User: The target is a bacterial DUF1579 domain-containing protein: MSENDFDFFHGRWRVANRKIADIVGRGTEWVEFEATSDCRPVLGGAANIDTLRADGWEGMTLRQYDPAEDVWRIWWASTRAPGQLDPPLEGRFTDGHGVFFGDDVVGGHAVKLRFDWTAGDEPVWQQQFSYDDGQTWETNWVMRFTRTA
The starting design is a 74-residue minibinder: MERELRRWPGVNIVEAPVYILRGRRIRVIEILFRSLEDAERVAERVRREFPDARVEVSQYRGPGRYRVVVVTPL

The predicted pose of the binder on its target:
Amino acid sequence: MSENDFDFFHGRWRVANRKIADIVGRGTEWVEFEATSDCRPVLGGAANIDTLRADGWEGMTLRQYDPAEDVWRIWWASTRAPGQLDPPLEGRFTDGHGVFFGDDVVGGHAVKLRFDWTAGDEPVWQQQFSYDDGQTWETNWVMRFTRTA
Amino acid sequence: MERELRRWPGVNIVEAPVYILRGRRIRVIEILFRSLEDAERVAERVRREFPDARVEVSQYRGPGRYRVVVVTPL
């Protein structure tokens, strides 16, 4: 059932992060850091919300299923952009793999956003940008999750 | 350094993550500004008072949004 596509993610996690250090500047240098995540169902299970916490920054993500369009929407906010909530990405799962698309302006350039989720006991999330309207994609952030509760 | 920077007038540190870069722990301090002039002034002061820190000024998310990024070893 599509409304249960994110059920694997409920609970608490240790998160191993790799990301490009300067995503805004389209840099090439990778950094690593550890975070924790705590994801709970809300809206009677039609949505979930998490908080991602690391030393010196924090993010939150809301994921909501739209049964009329059979689509998930993903909103997020972080300490990098206080007072702002980014427009949602939209997508769906197929066979335990979720792909979500959105748009942003980064460093003064229009980019296409893509999230990939691999569901399972040790989920993986990644973020990709396209600077050429979806023709090529660059991965700039990867999260690997290990359940802690 | 972060604690000292927070006391400077007009400095709004929005995040200060700790990263591992090539096996070394670093802190990346991000400060937001609404004008390039203010961002450059603070960046220049950081370079003077903390010569071992790396400092960059860049535009973030369109006009009227600038950041100073200070990278320091832990």
Where do they meet?

Expert: Every structure and outcome here is a computed prediction, not a laboratory measurement. The binder's first strand forms backbone hydrogen bonds with target Glu32, Asp55 and Gly56, and lays side chains against target Val31, Phe33 and Trp57. Other binder strands and loops reach the target loops around Asp22 and Arg80.

User: What does V14S+Y19R+L21I do?

Expert: This candidate ranks far worse than the start. In the original first strand, Val14 rests on target Pro82, Tyr19 on target Val31 and Phe33, and Leu21 on target Glu29 and Val31. The altered binder cannot be placed reliably, so its contacts are unknown. Losing nonpolar packing is a plausible cause, but no single replacement can be blamed.

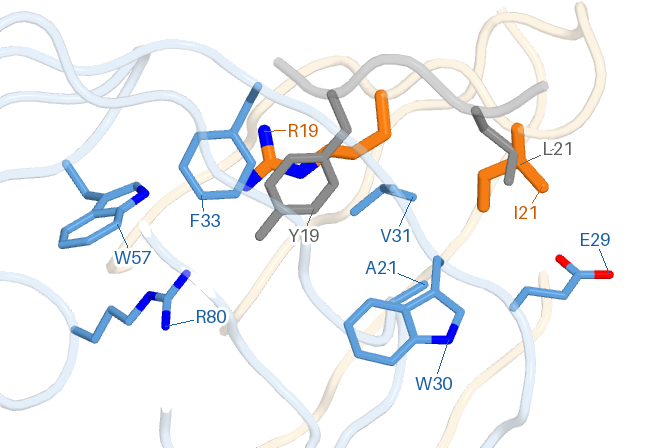
Y19R and L21I are shown with target Glu29, Val31 and Phe33, with old side chains gray, new ones orange and target residues blue. Throughout, dashed lines are the polar contacts of just the one model drawn; some don't hold up in repeat predictions, and the text doesn't count them.

User: How about S58I?

Expert: It is a better predicted binder. Ser58, in the binder's third strand, has no consistent partner, whereas isoleucine just reaches target Arg80. That contact explains little, though isoleucine's preference for strands may help. S58I enters the working design.

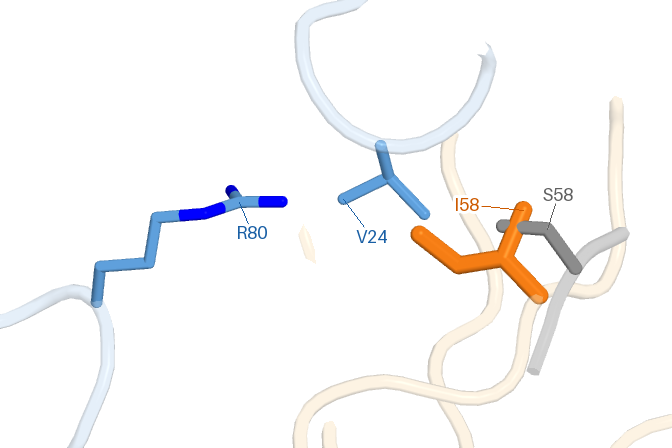
S58I is shown with target Val24 and Arg80.

User: And P17W?

Expert: The replacement is predicted to impair binding severely. Binder Pro17, in the first strand, sits against target Trp57, and with tryptophan no dependable arrangement of the complex emerges. The large ring may not fit where the two backbones run so close.

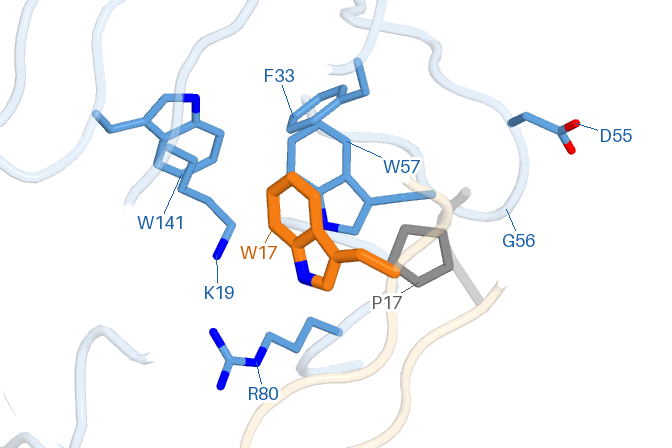
P17W appears with target Phe33, Asp55, Gly56 and Trp57.

User: What happens with A16E+I20T+Y60V?

Expert: It is expected to be a much weaker binder. Binder positions 16 and 20 keep their backbone hydrogen bonds, but threonine loses isoleucine's packing against target Glu32. In a binder loop, Tyr60 lies against target Val24 and Arg80, while valine only grazes target Val105. Binder Arg65 gains contact with target Gln84, and binder Arg27 loses its salt bridge to target Asp55. Reduced packing and extra negative charge could both contribute.

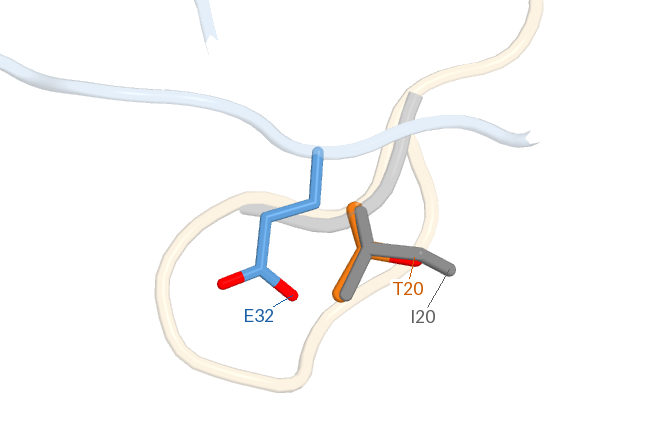
I20T is shown beside target Glu32.

User: How does Q59F fare?

Expert: It ranks about the same. Gln59, in the binder's third strand, only brushes target Val24, and phenylalanine finds no lasting partner. The working design keeps glutamine.

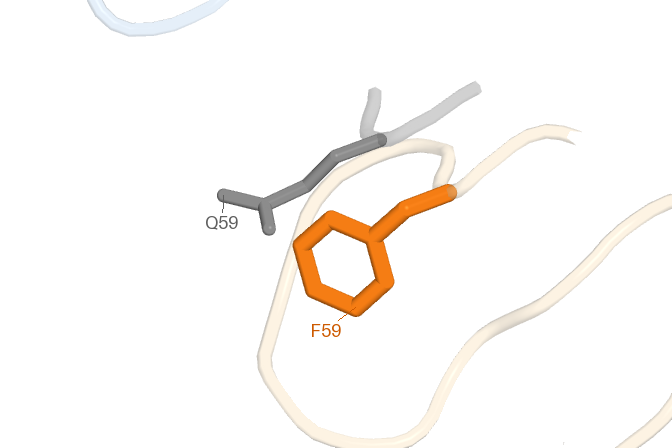
Q59F is shown with no target residue close enough to draw.

User: What about Y19W?

Expert: This replacement is predicted to improve binding. In the working design, Tyr19 contacts target Lys19, Val31 and Phe33. Tryptophan keeps these and adds target Ala21, suggesting that its broader ring covers this largely nonpolar patch more fully. Y19W is carried forward with S58I.

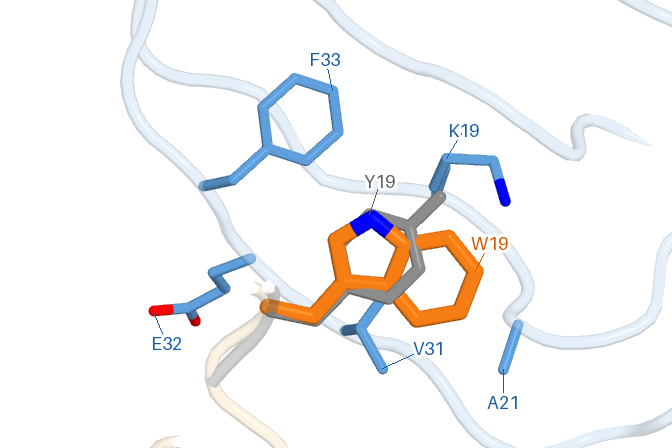
Y19W appears with target Lys19, Ala21, Val31 and Phe33.

User: What comes of E15M+E56R+Q59F?

Expert: The candidate is a poorer predicted binder and is set aside. Binder Glu15 hydrogen-bonds to target Thr79 and forms a salt bridge with target Arg80; methionine gives up those bonds and lies against target Trp57 and Arg80. In the binder's third strand, Arg56 gains a salt bridge to target Asp22, and Phe59 meets target Gly107 and Gly108. However, the backbone pairing of binder Ala16 and Val18 with target Gly56 and Asp55 is lost, with Val18 making a different hydrogen bond to Asp55. That rearrangement may outweigh the gains.

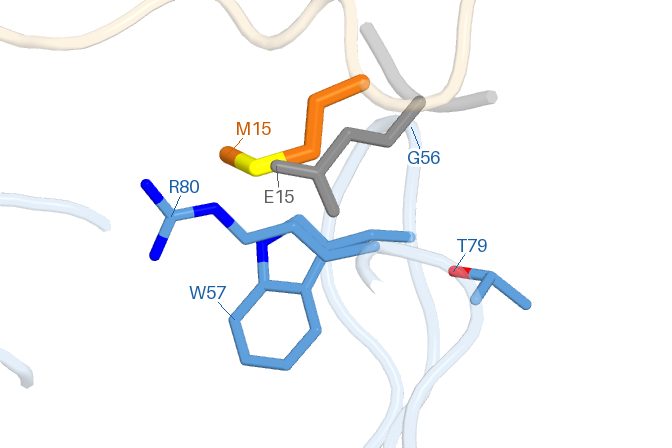
E15M is shown with target Trp57, Thr79 and Arg80.

User: And E15N+P17A+L21Q?

Expert: It ranks far worse. Binder Asn15 only skims the target, losing glutamate's bonds to target Thr79 and Arg80. Binder Ala17 settles against target Asp55, which proline hardly reaches, while binder Gln21 keeps target Val31 but loses Glu29. Backbone pairing with target Asp55 and Gly56 also goes. Asparagine may offer too little in exchange for the salt bridge, though its effect is not isolated.

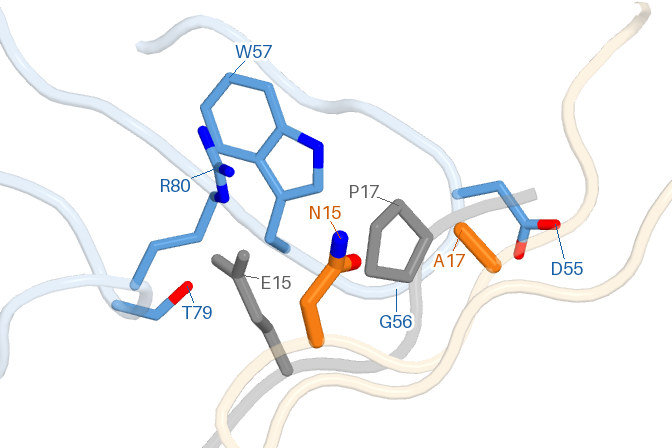
E15N and P17A appear with target Asp55, Trp57, Thr79 and Arg80.

User: What does R65K do?

Expert: Predicted binding is essentially unchanged. Either positive side chain in this binder loop makes only glancing contact with target Gln84, and arginine stays.

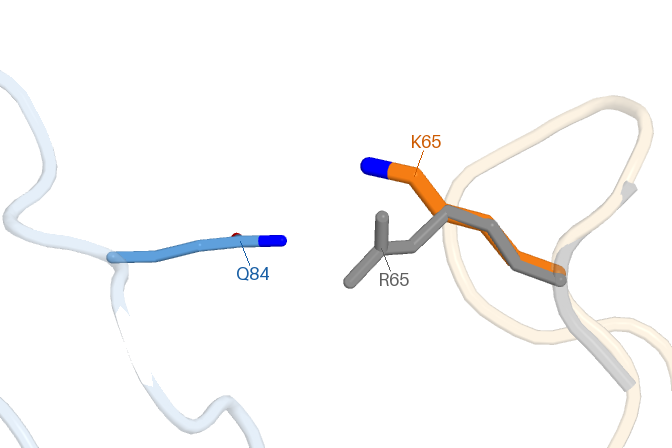
R65K is shown beside target Gln84.

User: How about P17D+R22N+E30N?

Expert: A much weaker binder is expected, and its position on the target is uncertain. The replacements remove the charges behind the salt bridges from binder Arg22 to target Glu29 and from binder Glu30 to target Arg80. Binder Asp17 could also be repelled by target Asp55. Any of these might contribute.

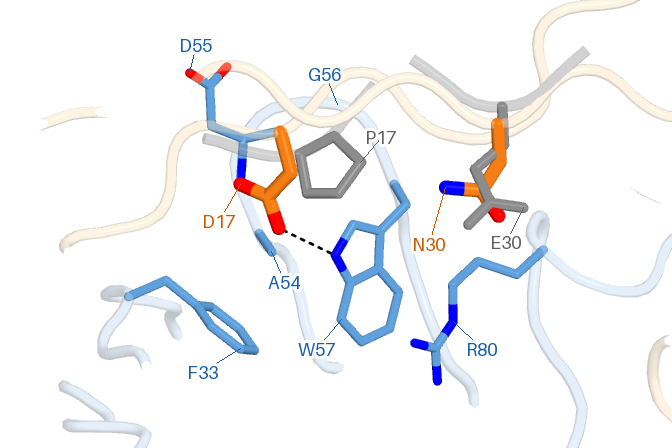
P17D and E30N appear with target Asp55, Trp57 and Arg80.

User: What about T72V?

Expert: It ranks about level with the working design and is not kept. Neither side chain, in the binder's fourth strand, holds a contact with the target.

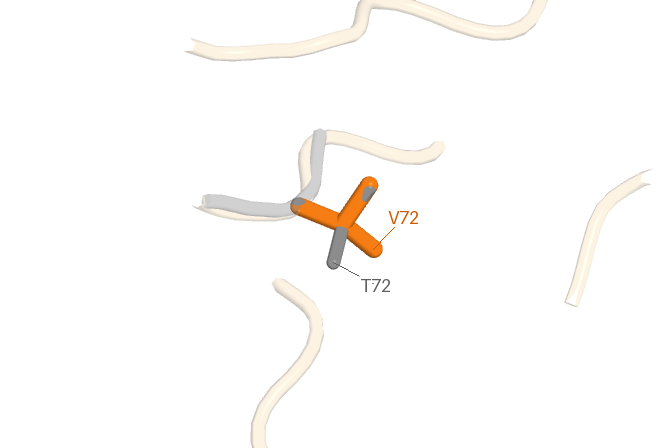
T72V is shown with no target residue near enough to draw.

User: How does E15M+P17A+E56R fare?

Expert: It is expected to be a stronger binder and becomes the working design. Binder Met15 trades glutamate's polar bonds for packing against target Trp57 and Arg80, binder Ala17 rests on target Asp55, and binder Arg56 pairs with target Asp22, which suits a positive partner. Binder Val14 and Leu32 gain contacts with target Arg80 and Pro82, respectively.

Backbone pairing with target Asp55 and Gly56 is lost here too, so that loss alone cannot explain the earlier setbacks. Compared with E15M+E56R+Q59F, this candidate has Ala17 and retains Gln59, and either difference could matter. Alanine may suit the rearranged strand, but it also appears in the much poorer E15N+P17A+L21Q, so the credit belongs to the combination.

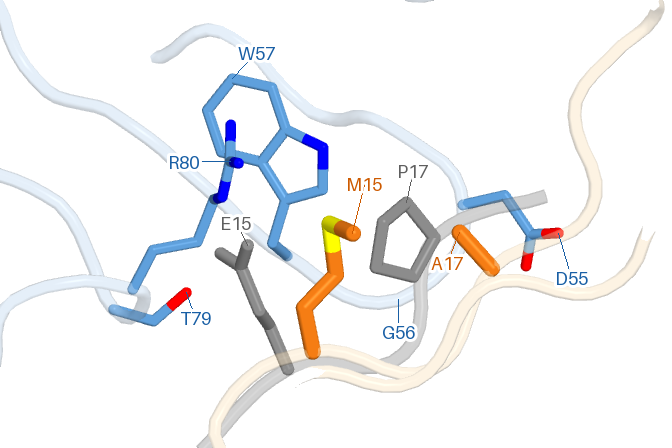
E15M and P17A are shown with target Asp55, Trp57, Thr79 and Arg80.

User: And R67K?

Expert: The ranking hardly moves. In the binder's fourth strand, both residues hydrogen-bond to the backbone of target Arg80, and both put a positive charge near its positive side chain. Arginine is retained.

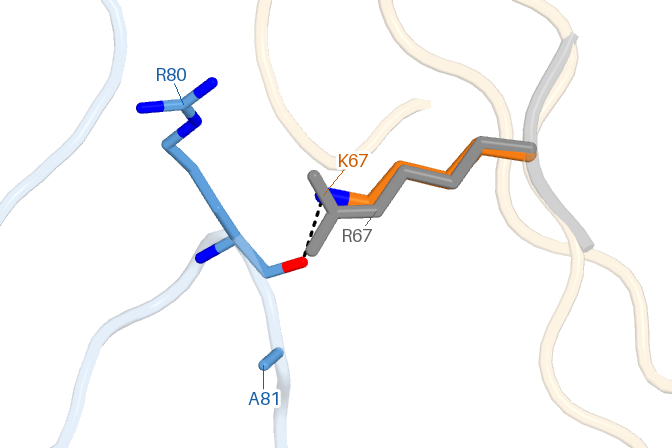
R67K appears with target Arg80 and Ala81.

User: What happens with L21M?

Expert: It is a comparable predicted binder. Methionine lies against target Glu29 and Val31 just as binder Leu21 does, as might be expected of a similarly sized nonpolar side chain. Leucine stays.

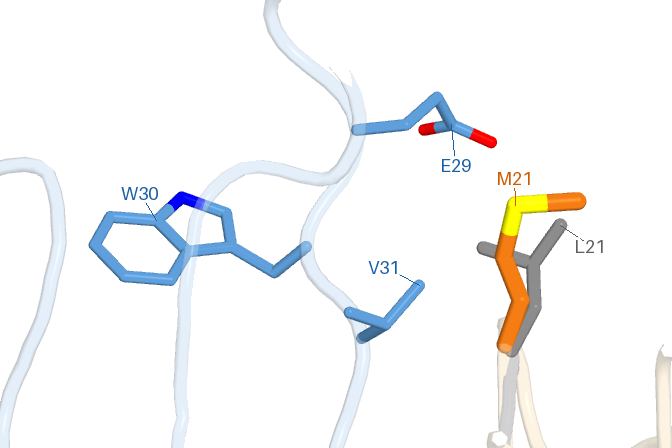
L21M is shown with target Glu29, Trp30 and Val31.

User: What does I58H do?

Expert: Binding is predicted to stay about the same. Binder Ile58 now rests on target Val24. Histidine keeps that contact and adds a hydrogen bond to target Asp22, while binder Trp19 regains contact with target Lys19. The cost of pulling polar groups away from water may offset the new bond. The working design keeps isoleucine.

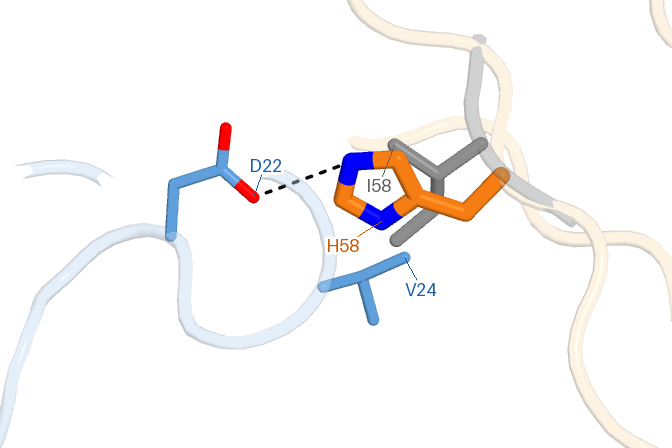
I58H appears with target Asp22 and Val24.

User: How about A16K+V18L+L21F?

Expert: This candidate is a far poorer predicted binder. All three first-strand positions keep their contacts: Lys16 lightly meets target Asp55 and Gly56, the Leu18 backbone bonds to target Asp55, and Phe21 lies against target Glu29 and Val31. Binder Ala17 loses its packing against target Asp55, but the contacts do not fully explain so large a drop.

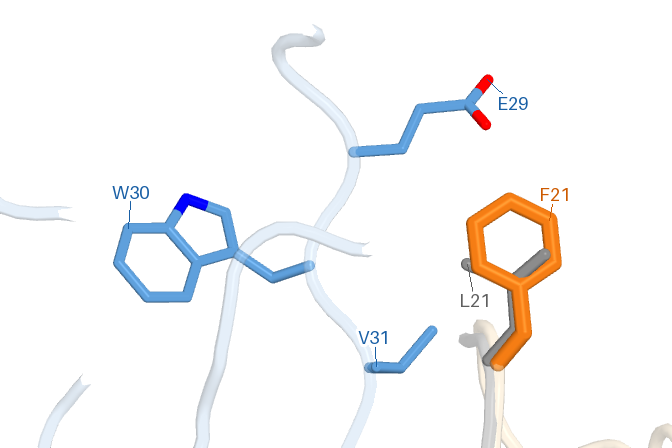
L21F is shown with target Glu29, Trp30 and Val31.

User: And R65Y?

Expert: It ranks about the same and is not adopted. Binder Arg65 now both lies against and hydrogen-bonds to target Gln84, and tyrosine keeps only the packing. Binder Gln59 and Arg67 gain packing against target Gly107 and Arg80, respectively, while binder Arg61 loses its salt bridge to target Asp104. These changes may cancel.

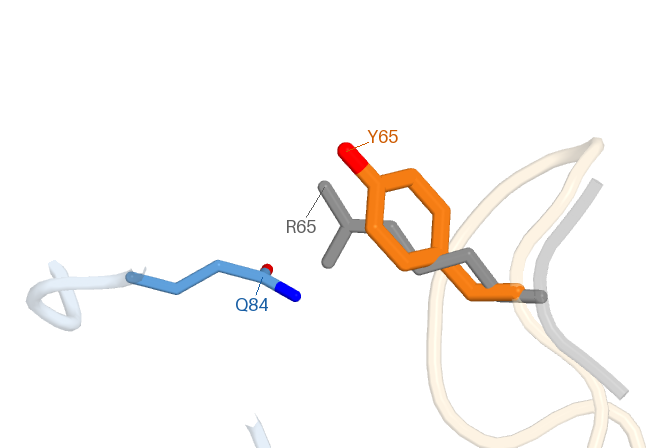
R65Y appears beside target Gln84.

User: Which design is best overall?

Expert: The one carrying E15M+P17A+Y19W+E56R+S58I, which ranks far better than the start and has a confidently predicted interface: MERELRRWPGVNIVMAAVWILRGRRIRVIEILFRSLEDAERVAERVRREFPDARVRVIQYRGPGRYRVVVVTPL

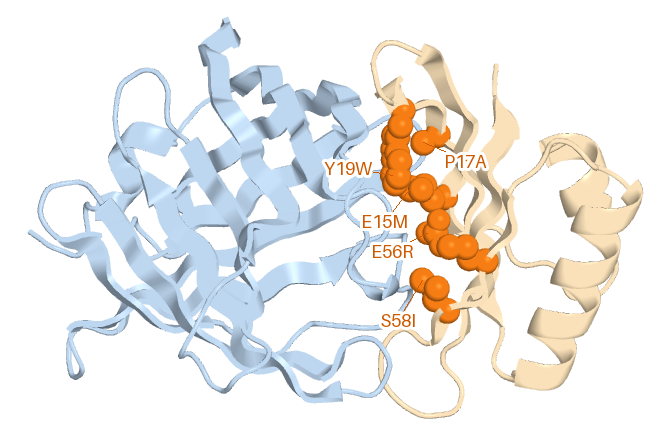
The whole final complex shows the target in pale blue and the binder in pale orange, with side chains that differ from the start as orange spheres.

User: What does this target want from a binder?

Expert: The predictions favor a largely nonpolar first strand, held by backbone hydrogen bonds from binder Ile20 to target Glu32 and from binder Val18 to target Asp55. Binder position 19 favors a broad aromatic ring over target Val31 and Phe33, and position 21 accepts leucine or methionine. At binder position 58, near target Val24, isoleucine ranks above serine, and histidine does about as well as isoleucine. Binder Met15, Ala17 and Arg56 are favored together, supplying a flexible nonpolar chain by target Trp57, a small residue by target Asp55 and a positive charge by target Asp22.

The best model also keeps salt bridges from binder Arg22, Glu30 and Arg61 to target Glu29, Arg80 and the Asp86 and Asp104 pair, respectively. Binder positions 59, 65, 67 and 72 tolerate the single replacements tried.

The predictions argue most directly against tryptophan at binder position 17. With less certainty about individual residues, they also disfavor combinations that swap the first strand's packing residues for polar ones, enlarge several of its side chains at once, or strip the charges facing target Glu29 and Arg80.